The target is the addiction module antidote protein HigA from Prevotellaceae.

Target sequence: MSNIYNPYDIEPFEPTHPGELLGDELEARGLTQRKFAETIGISCSVLNEVIKGKRPVTPELAFKIEAAMGTKAYIWVELQTQYNYWTAKKSKKLSVLLDQIRKSVAVL

Starting minibinder: MFEELERALREAADRAGFAGAFRYGVRFLRAARRAFDAGDSDAGEIELERIEQLFRRVVSPDDAETVTDAVRDIVRDQRRRRQ

The two are predicted to dock like this:
Amino acid sequence: MSNIYNPYDIEPFEPTHPGELLGDELEARGLTQRKFAETIGISCSVLNEVIKGKRPVTPELAFKIEAAMGTKAYIWVELQTQYNYWTAKKSKKLSVLLDQIRKSVAVL
Amino acid sequence: MFEELERALREAADRAGFAGAFRYGVRFLRAARRAFDAGDSDAGEIELERIEQLFRRVVSPDDAETVTDAVRDIVRDQRRRRQ
């Protein structure tokens, strides 16, 4: 097995939003979303949307998570970046726009 | 073999200080077991892939390799049972 891992070499069947892992972390620690949101100074609604994958884990949120729980901010940022990459790659709307771009440059 | 995967997940998550990774891993380990028990090997392998891909990013390379080896043992065993 290769000892160098590149997360962009293998397309996942379904990319995992880092909010899912955050939800699991809270449950493992016995923390409610309300209590955690209060602890890090964000609204419970915003936190719930992040956990449900409707909002990104921003770098600011990643640092708040690290400060509260010790899990390194760069891990959260990297997971979000990989999710964004694979979600975009699977996007049919983006694929149509990319085809239009390819057609535009082909007439050069 | 699922019991050995669960042990590997626990040890890796504990060393990484990432308790949620263990809970994530167990959730998809159980989903994979259910899928294999229902005869849906493709679904079972997909659930195991979720575990493998997360752990490669959140635990040490050595621990990620141990998890990957345990996943591969399960996949090989399940594929032999289909033949």
């Amino acid at each position: 097995m290769s000892n160098i891992y590149n997360p962009y070499d293998i397309e996942p069947f379904e990319p995992t939003h880092p909010g899912e892992l955050l939800g699991d972390e809270l449950e493992a620690r016995g923390l409610t979303q309300r209590k955690f949101a209060e602890t890090i100074g964000i609204s419970c609604s915003v936190l719930n949307e992040v956990i449900k994958g409707k909002r990104p884990v921003t770098p600011e949120l990643a640092f708040k998570i690290e400060a509260a729980m010790g899990t390194k901010a760069y891990i959260w940022v990297e997971l979000q970046t990989q999710y964004n990459y694979w979600t975009a790659k699977k996007s049919k709307k983006l694929s149509v726009l990319l085809d239009q771009i390819r057609k535009s440059v082909a007439v050069l | 073999m699922f019991e050995e995967l669960e042990r590997a997940l626990r040890e890796a998550a504990d060393r990484a200080g990432f308790a949620g990774a263990f809970r994530y891993g167990v959730r998809f380990l159980r989903a994979a077991r259910r899928a294999f028990d229902a005869g849906d090997s493709d679904a079972g392998e997909i659930e195991l892939e979720r575990i493998e891909q997360l752990f490669r990013r959140v635990v040490s390379p050595d621990d990620a390799e141990t998890v990957t080896d345990a996943v591969r043992d399960i996949v090989r065993d399940q594929r032999r049972r289909r033949q």

All structures here are models, and every effect on binding is predicted from them rather than measured.

The first variant, p.Ile46Ala in helix 3 of the binder, leaves predicted binding essentially unchanged. Ile46 rests against the target's Phe13, whereas the shorter alanine finds no lasting partner. That hydrophobic contact seems to contribute little in the starting design, which is kept.

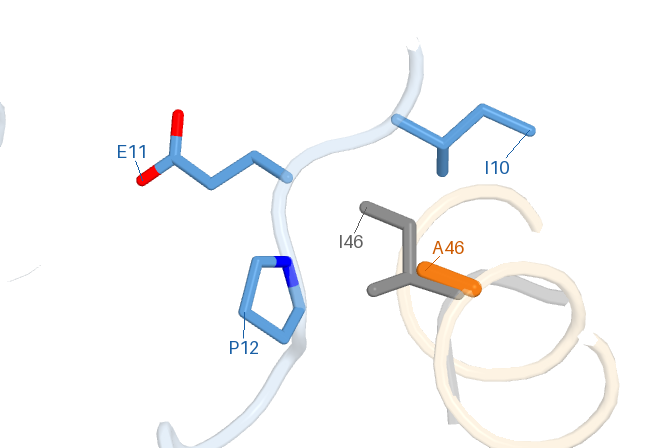
The p.Ile46Ala site near target Ile10, Glu11 and Pro12, with the old binder superposed on the new pose, the old side chain gray, the new one orange and target residues blue. Only one of the repeated predictions is pictured each time, with dashes for its possible hydrogen bonds; the text goes by what most predictions agree on, which may be fewer bonds.

In helix 2, p.Arg27Glu is predicted to diminish binding sharply. Arg27 forms salt bridges with the target's Glu20 and Asp24, and with glutamate there the binder cannot be placed reliably. The likely cause is that a carboxylate now faces an acidic patch, turning attraction into repulsion.

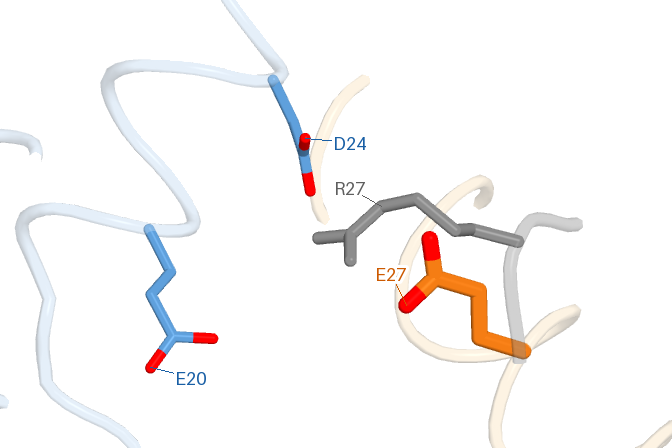
The p.Arg27Glu mutation beside target Glu20 and Asp24.

Pairing p.Ala16Ser in helix 1 with p.Phe18Leu in the following loop makes little difference to the calculation. Neither residue at position 16 holds a contact with HigA. Phe18 lies against target Leu21, Glu25, Thr71 and Trp76, of which leucine keeps only Thr71, while binder Arg57 picks up target Pro7. A smaller hydrophobic side chain thus appears tolerable, but the starting design stays.

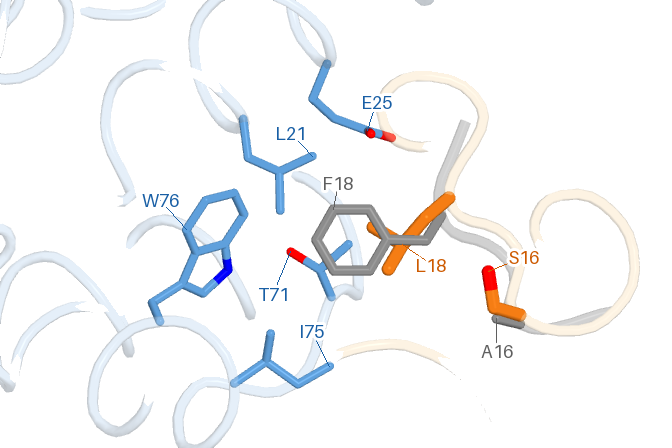
Mutations p.Phe18Leu and p.Ala16Ser, with target Leu21, Glu25, Thr71, Ile75 and Trp76.

A variant combining p.Gly17Gln in the loop, p.Gly20Arg and p.Arg23Lys in helix 2, and p.Arg72Tyr in helix 4 is strongly disfavored by the calculation. Beforehand, the Gly20 backbone hydrogen-bonds to target Glu25, Arg23 pairs with target Glu27, and Arg72 touches target Met1. The variant yields no dependable model of the complex. Crowding at the close approach of Gly20 is plausible, though the mutations cannot be separated.

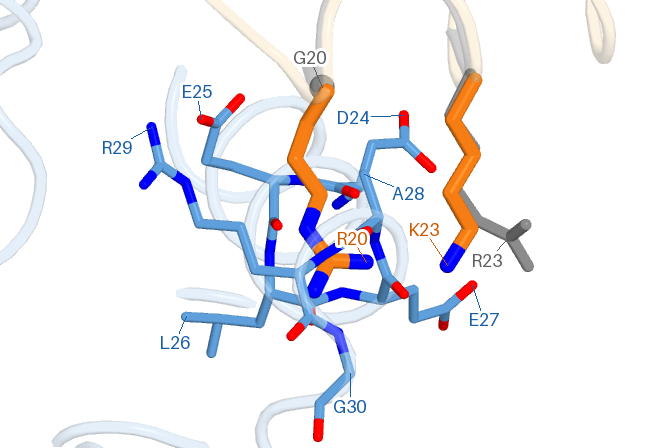
Mutations p.Gly20Arg and p.Arg23Lys, superposed on the earlier pose beside target residues Asp24 through Gly30.

With p.Arg27His in helix 2, binding is predicted to diminish. The binder's placement becomes uncertain, so its new contacts cannot be read. Histidine is shorter than arginine and mostly neutral, and probably cannot replace the salt bridges to target Glu20 and Asp24. The penalty is milder than with glutamate, consistent with removing a charge instead of reversing it.

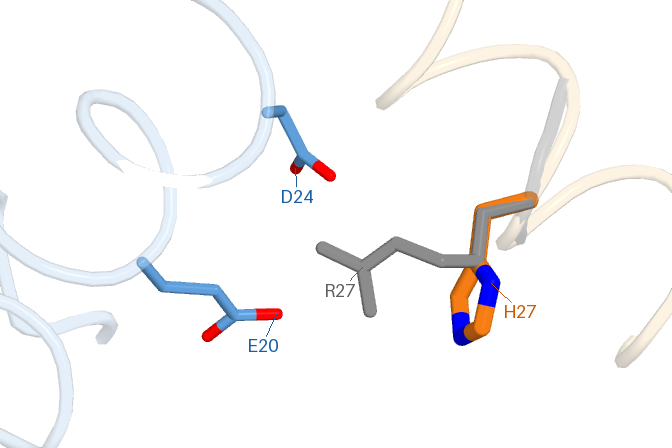
The p.Arg27His variant overlaid on the earlier pose, with target Glu20 and Asp24.

Together, p.Phe28Tyr in helix 2 and p.Arg72Phe in helix 4 are predicted to boost binding greatly, making this the best design so far. Phe28 only grazes target Glu20, whereas tyrosine, with its added hydroxyl, lies against that residue and hydrogen-bonds to it. Position 72 loses target Met1 without a stable replacement, and binder Glu49 gains a hydrogen bond to the backbone of target Phe13. The contacts point toward the tyrosine, but neither mutation is tested alone. Both are carried forward.

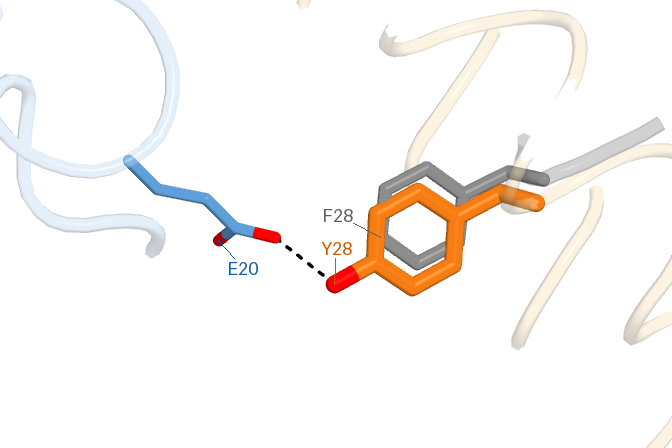
The p.Phe28Tyr mutation next to target Glu20.

On this background, p.Ile46Ser in helix 3 is disfavored by the calculation. Serine still touches target Phe13, but binder Glu49 loses its bond to that residue's backbone, and binder Arg23 trades a salt bridge with target Asp24 for contact with target Ala28. Since alanine was tolerated earlier, the cost may lie in these indirect changes more than in the lost bulk.

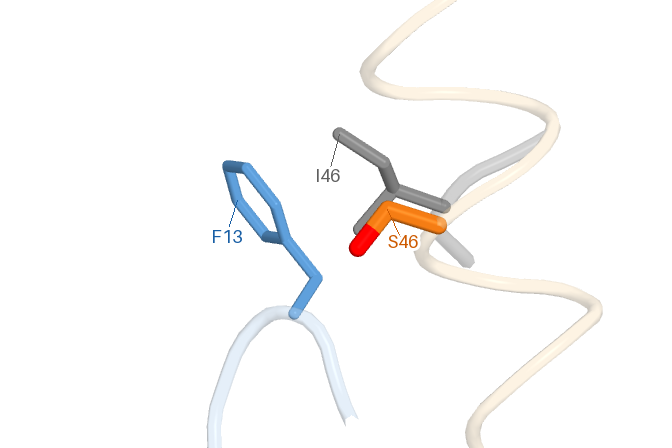
The p.Ile46Ser mutation beside target Phe13.

The neighboring mutations p.Phe18Asn and p.Ala19Leu, where the loop enters helix 2, are predicted to diminish binding severely. Phe18 had covered target Leu21, Glu25, Thr71, Ile75 and Trp76, and the Ala19 backbone had bonded to target Glu25. No convincing arrangement emerges for the variant. A small polar amide should suit that largely hydrophobic surface poorly, although the bulkier residue at 19 may share the blame.

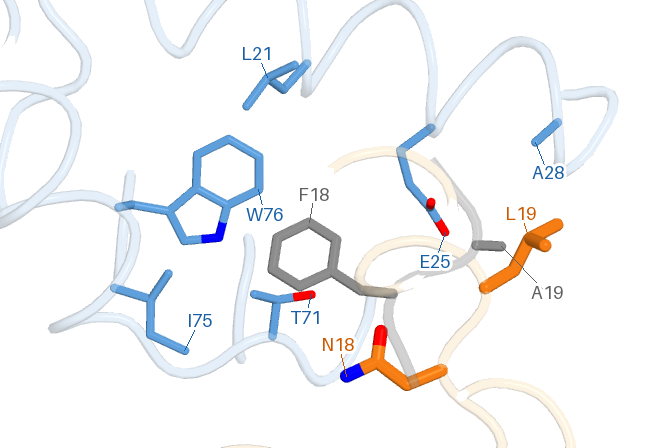
Mutations p.Phe18Asn and p.Ala19Leu, with target Leu21, Glu25, Ala28, Thr71, Ile75 and Trp76.

Next come p.Phe18Met in the loop, p.Tyr24Arg in helix 2, and p.Ile46Ser and p.Arg57Val in helix 3, a set the calculation favors. The binder shifts on HigA, with Met18 retaining target Leu21, Glu25 and Thr71. Arg24 gives up the tyrosine's hydrogen bond to target Thr16 and forms salt bridges with Glu20 and Asp24 of the acidic patch, while binder Tyr28 takes over Thr16. Val57 loses the arginine's bond to target Gln82 but nestles against Ile75, Glu78 and Leu79 of HigA, a partly nonpolar surface suited to valine.

Ser46 only brushes the target, and binder Arg23 loses its salt bridge to target Asp24, but the Ala21 backbone gains a bond to target Glu25. Better matching of charge and hydrophobicity may explain the gain, with no single mutation isolated. All four pass into the best design so far.

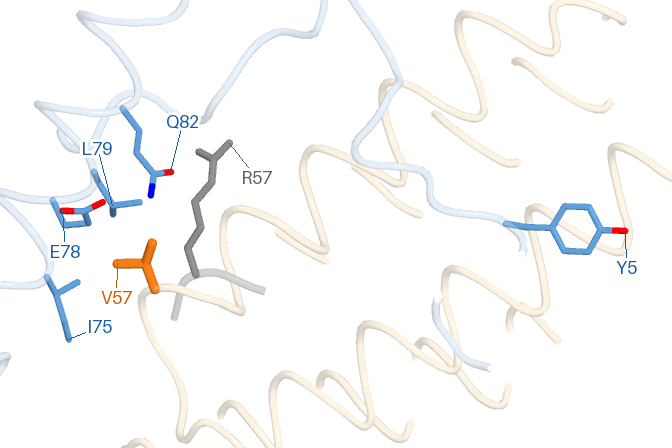
The p.Arg57Val mutation among target Tyr5, Ile75, Glu78, Leu79 and Gln82.

Combining p.Gly20Arg in helix 2 with p.Phe72His in helix 4 is heavily disfavored by the calculation. In the parent, the Gly20 backbone bonds to target Glu25, and Phe72 now lies against target Ser2, Tyr5 and Tyr8. The variant has no trustworthy placement. Arginine at 20 again accompanies a large loss, which casts suspicion on it without clearing the histidine.

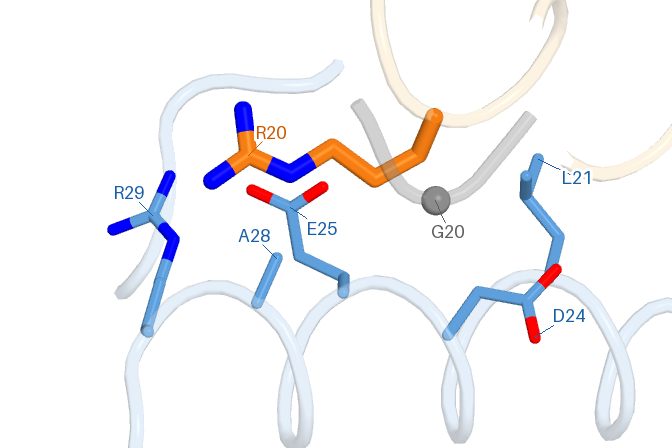
The p.Gly20Arg mutation with target Leu21, Asp24, Glu25, Ala28 and Arg29.

Alone, p.Phe72Ser in helix 4 is predicted to leave binding about the same. The ring's contacts with the target's N-terminal segment vanish and the binder moves, with Arg23 and Arg27 gaining salt bridges to target Glu27 and Asp24, respectively. The aromatic contacts look dispensable, or at least replaceable, which further implicates position 20 in the previous variant. Phe72 stays.

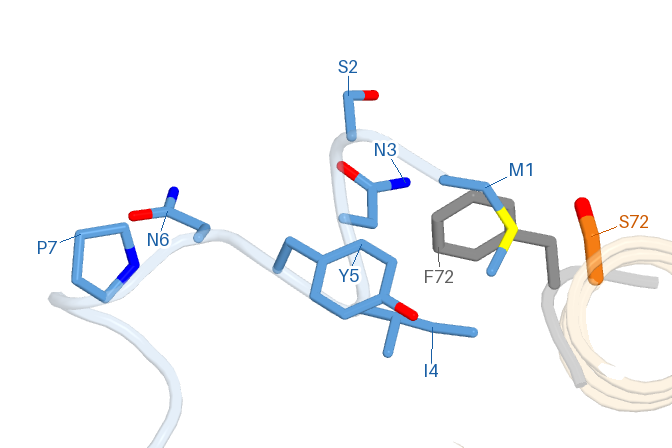
The p.Phe72Ser mutation alongside target residues Met1 through Pro7.

In helix 3, p.Glu49Ala is predicted to boost binding and joins the best design so far. Glutamate had touched target Pro7 and Phe13 and bonded to the backbone of target Tyr8. Alanine instead sits against target Ile10, Glu11 and Pro12. As the binder resettles, Ser46 meets target Phe13 and hydrogen-bonds to its backbone, and Arg50 moves its packing from target Glu14 to Pro12. The small side chain probably lets the helix fit this HigA loop more closely, outweighing the lost bond.

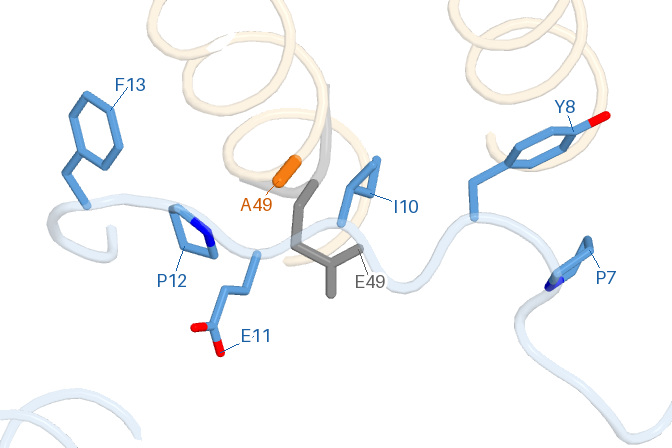
The p.Glu49Ala mutation with target Pro7, Tyr8 and Ile10 through Phe13.

For p.Met18Asp in the loop, p.Ala19Ser and p.Ala38Asp in helix 2, and p.Ala43Asp in helix 3, the prediction is greatly diminished binding. Asp18 abandons the methionine's contacts with target Leu21, Glu25 and Thr71. Backbone bonds also disappear, from binder Gly17 to target Arg29 and from binder Gly20 and Ala21 to target Glu25. The other mutated positions had little or no contact, so the likeliest culprit is a negative charge at 18, facing hydrophobic surface and a glutamate.

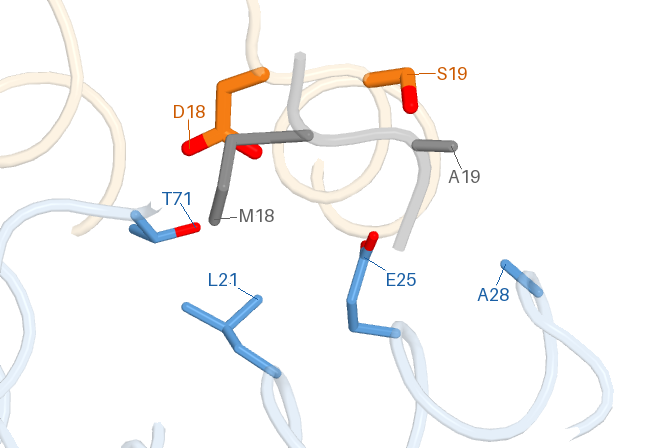
Mutations p.Met18Asp and p.Ala19Ser near target Leu21, Glu25, Ala28 and Thr71.

Introducing p.Arg23Tyr and p.Tyr28Leu in helix 2 with p.Ser46Trp and p.Leu48Gln in helix 3 is strongly disfavored by the calculation. Tyr23 preserves contact with target Ala28, but Leu28 has no hydroxyl to offer target Thr16. Trp46 touches target Phe13 without the serine's bond to its backbone, and Gln48 loses a marginal contact with target Ile10. The binder shifts, taking Ala49 off target Ile10 and Glu11. Lost hydrogen bonds and extra bulk beside the target loop could both contribute.

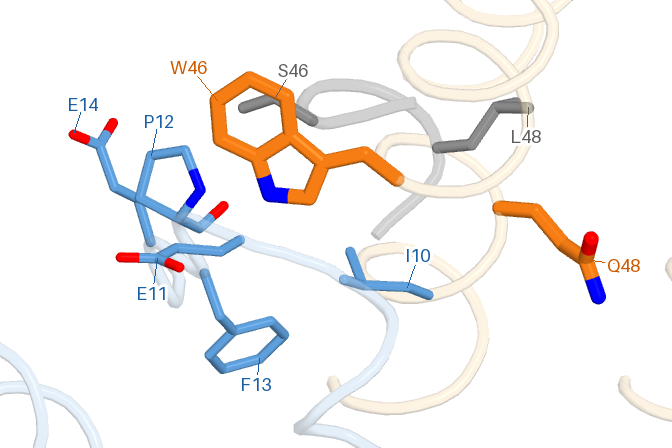
Mutations p.Ser46Trp and p.Leu48Gln beside target residues Ile10 through Glu14.

When p.Gly20Arg in helix 2 accompanies p.Val57Pro in helix 3, binding is predicted to diminish. Arg20 lies across target Asp24, Glu25 and Ala28, but the backbone bonds from binder positions 17, 20 and 21 are gone, as though the side chain props the surfaces apart. Pro57 keeps target Glu78 and Leu79, loses Ile75, and may strain its own helix. A new bond from binder Gln53 to the backbone of target Thr16 apparently does not compensate.

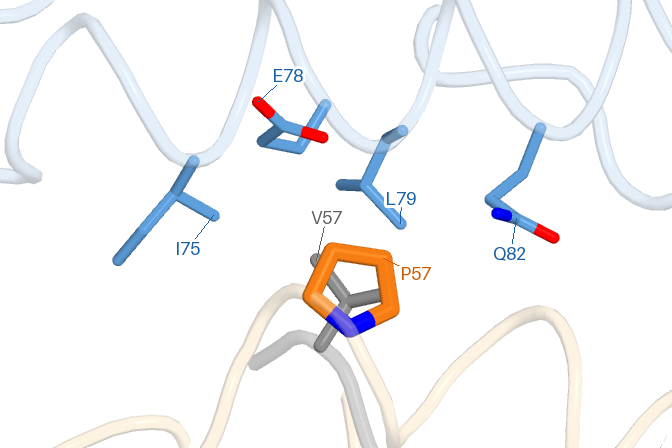
The p.Val57Pro mutation with target Ile75, Glu78, Leu79 and Gln82.

Another variant carries p.Tyr28Leu in helix 2 and p.Asp42Leu, p.Ser46Val and p.Gln53Tyr in helix 3, and the calculation disfavors it. Tyr53 reaches target Phe13, Gln82 and Trp86, where glutamine made only glancing contact, while Leu42 remains peripheral. However, Leu28 and Val46 lack the hydrogen bonds to target Thr16 and Phe13, and Ala49 slides from target Ile10, Glu11 and Pro12 onto Phe13. The added aromatic packing seems a poor exchange for that fit.

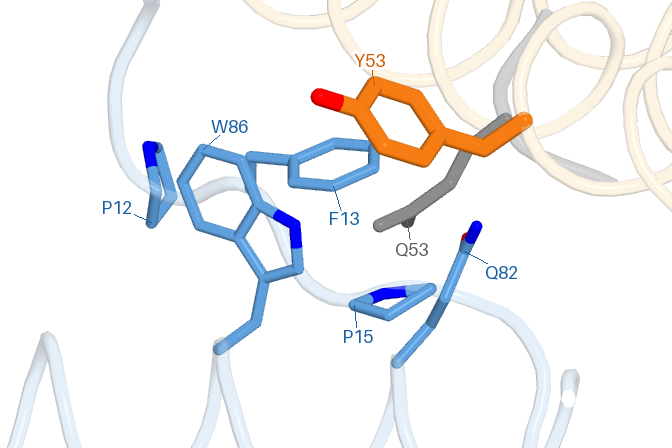
The p.Gln53Tyr mutation among target Pro12, Phe13, Pro15, Gln82 and Trp86.

The combination of p.Gly20Ala in helix 2, p.Gln53Phe and p.Val58Ala in helix 3, and p.Val75Ile in helix 4 is predicted to diminish binding. Phe53 engages target Pro12, Gln82 and Trp86, Ala58 nearly loses target Ile75, and the binder's own Ile75 keeps target Tyr8 and Ile10. Ala20 touches target Leu21 and Glu25, yet the backbone bonds from binder positions 17, 20 and 21 again disappear. Even a methyl group may be too much here, although the other mutations cloud that inference.

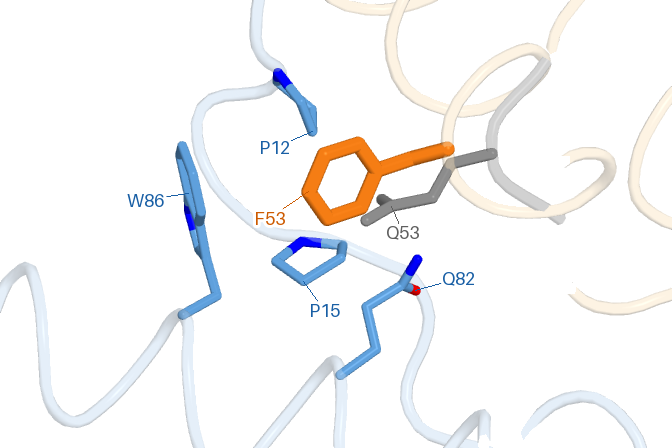
The p.Gln53Phe mutation with target Pro12, Pro15, Gln82 and Trp86.

The best design overall carries p.Phe18Met, p.Tyr24Arg, p.Phe28Tyr, p.Ile46Ser, p.Glu49Ala, p.Arg57Val and p.Arg72Phe. The calculation strongly favors it over the start, and its interface is modelled with confidence.

Final sequence: MFEELERALREAADRAGMAGAFRRGVRYLRAARRAFDAGDSDAGESELARIEQLFRVVVSPDDAETVTDAVFDIVRDQRRRRQ

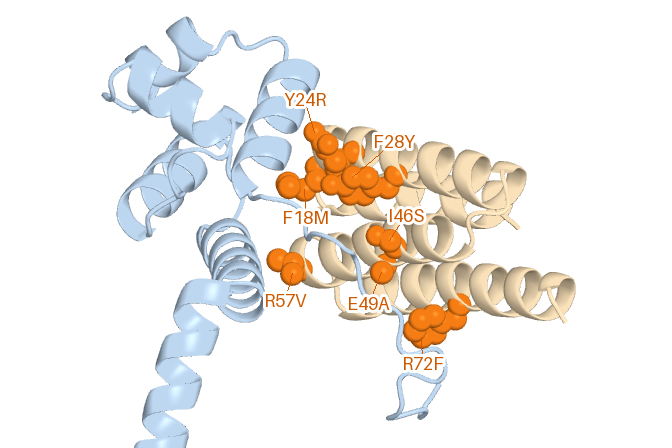
The whole final complex, with HigA pale blue, the binder pale orange and side chains that differ from the start as orange spheres.

The predictions favor a binder that meets HigA's acidic Glu20 and Asp24 with positive charge, supplied here by Arg24 and Arg27. The evidence is clearest at 27, where histidine and especially glutamate are disfavored on their own. Nearby, they favor a hydrophobic residue at binder position 18 and glycine at 20, which appear to let the backbone reach target Glu25 and Arg29. Every variant with a polar residue at 18 or a side chain at 20 fares worse, though always alongside other mutations.

Along the target loop from Ile10 to Thr16, the favored arrangement has Tyr28 for hydrogen bonding and a small alanine at 49. Ser46 bonds to the loop's backbone in that setting, but its value seems to depend on the surrounding sequence. The nonpolar Leu54, Val57 and Val58 cover the surface around target Ile75 and Leu79. Helix 4 also touches HigA around its Tyr8, although the binder's ring at 72 is dispensable where tested alone. Above all, the predictions argue against acidic residues at binder positions 18 and 27, and against added bulk that gains packing at the expense of backbone hydrogen bonds.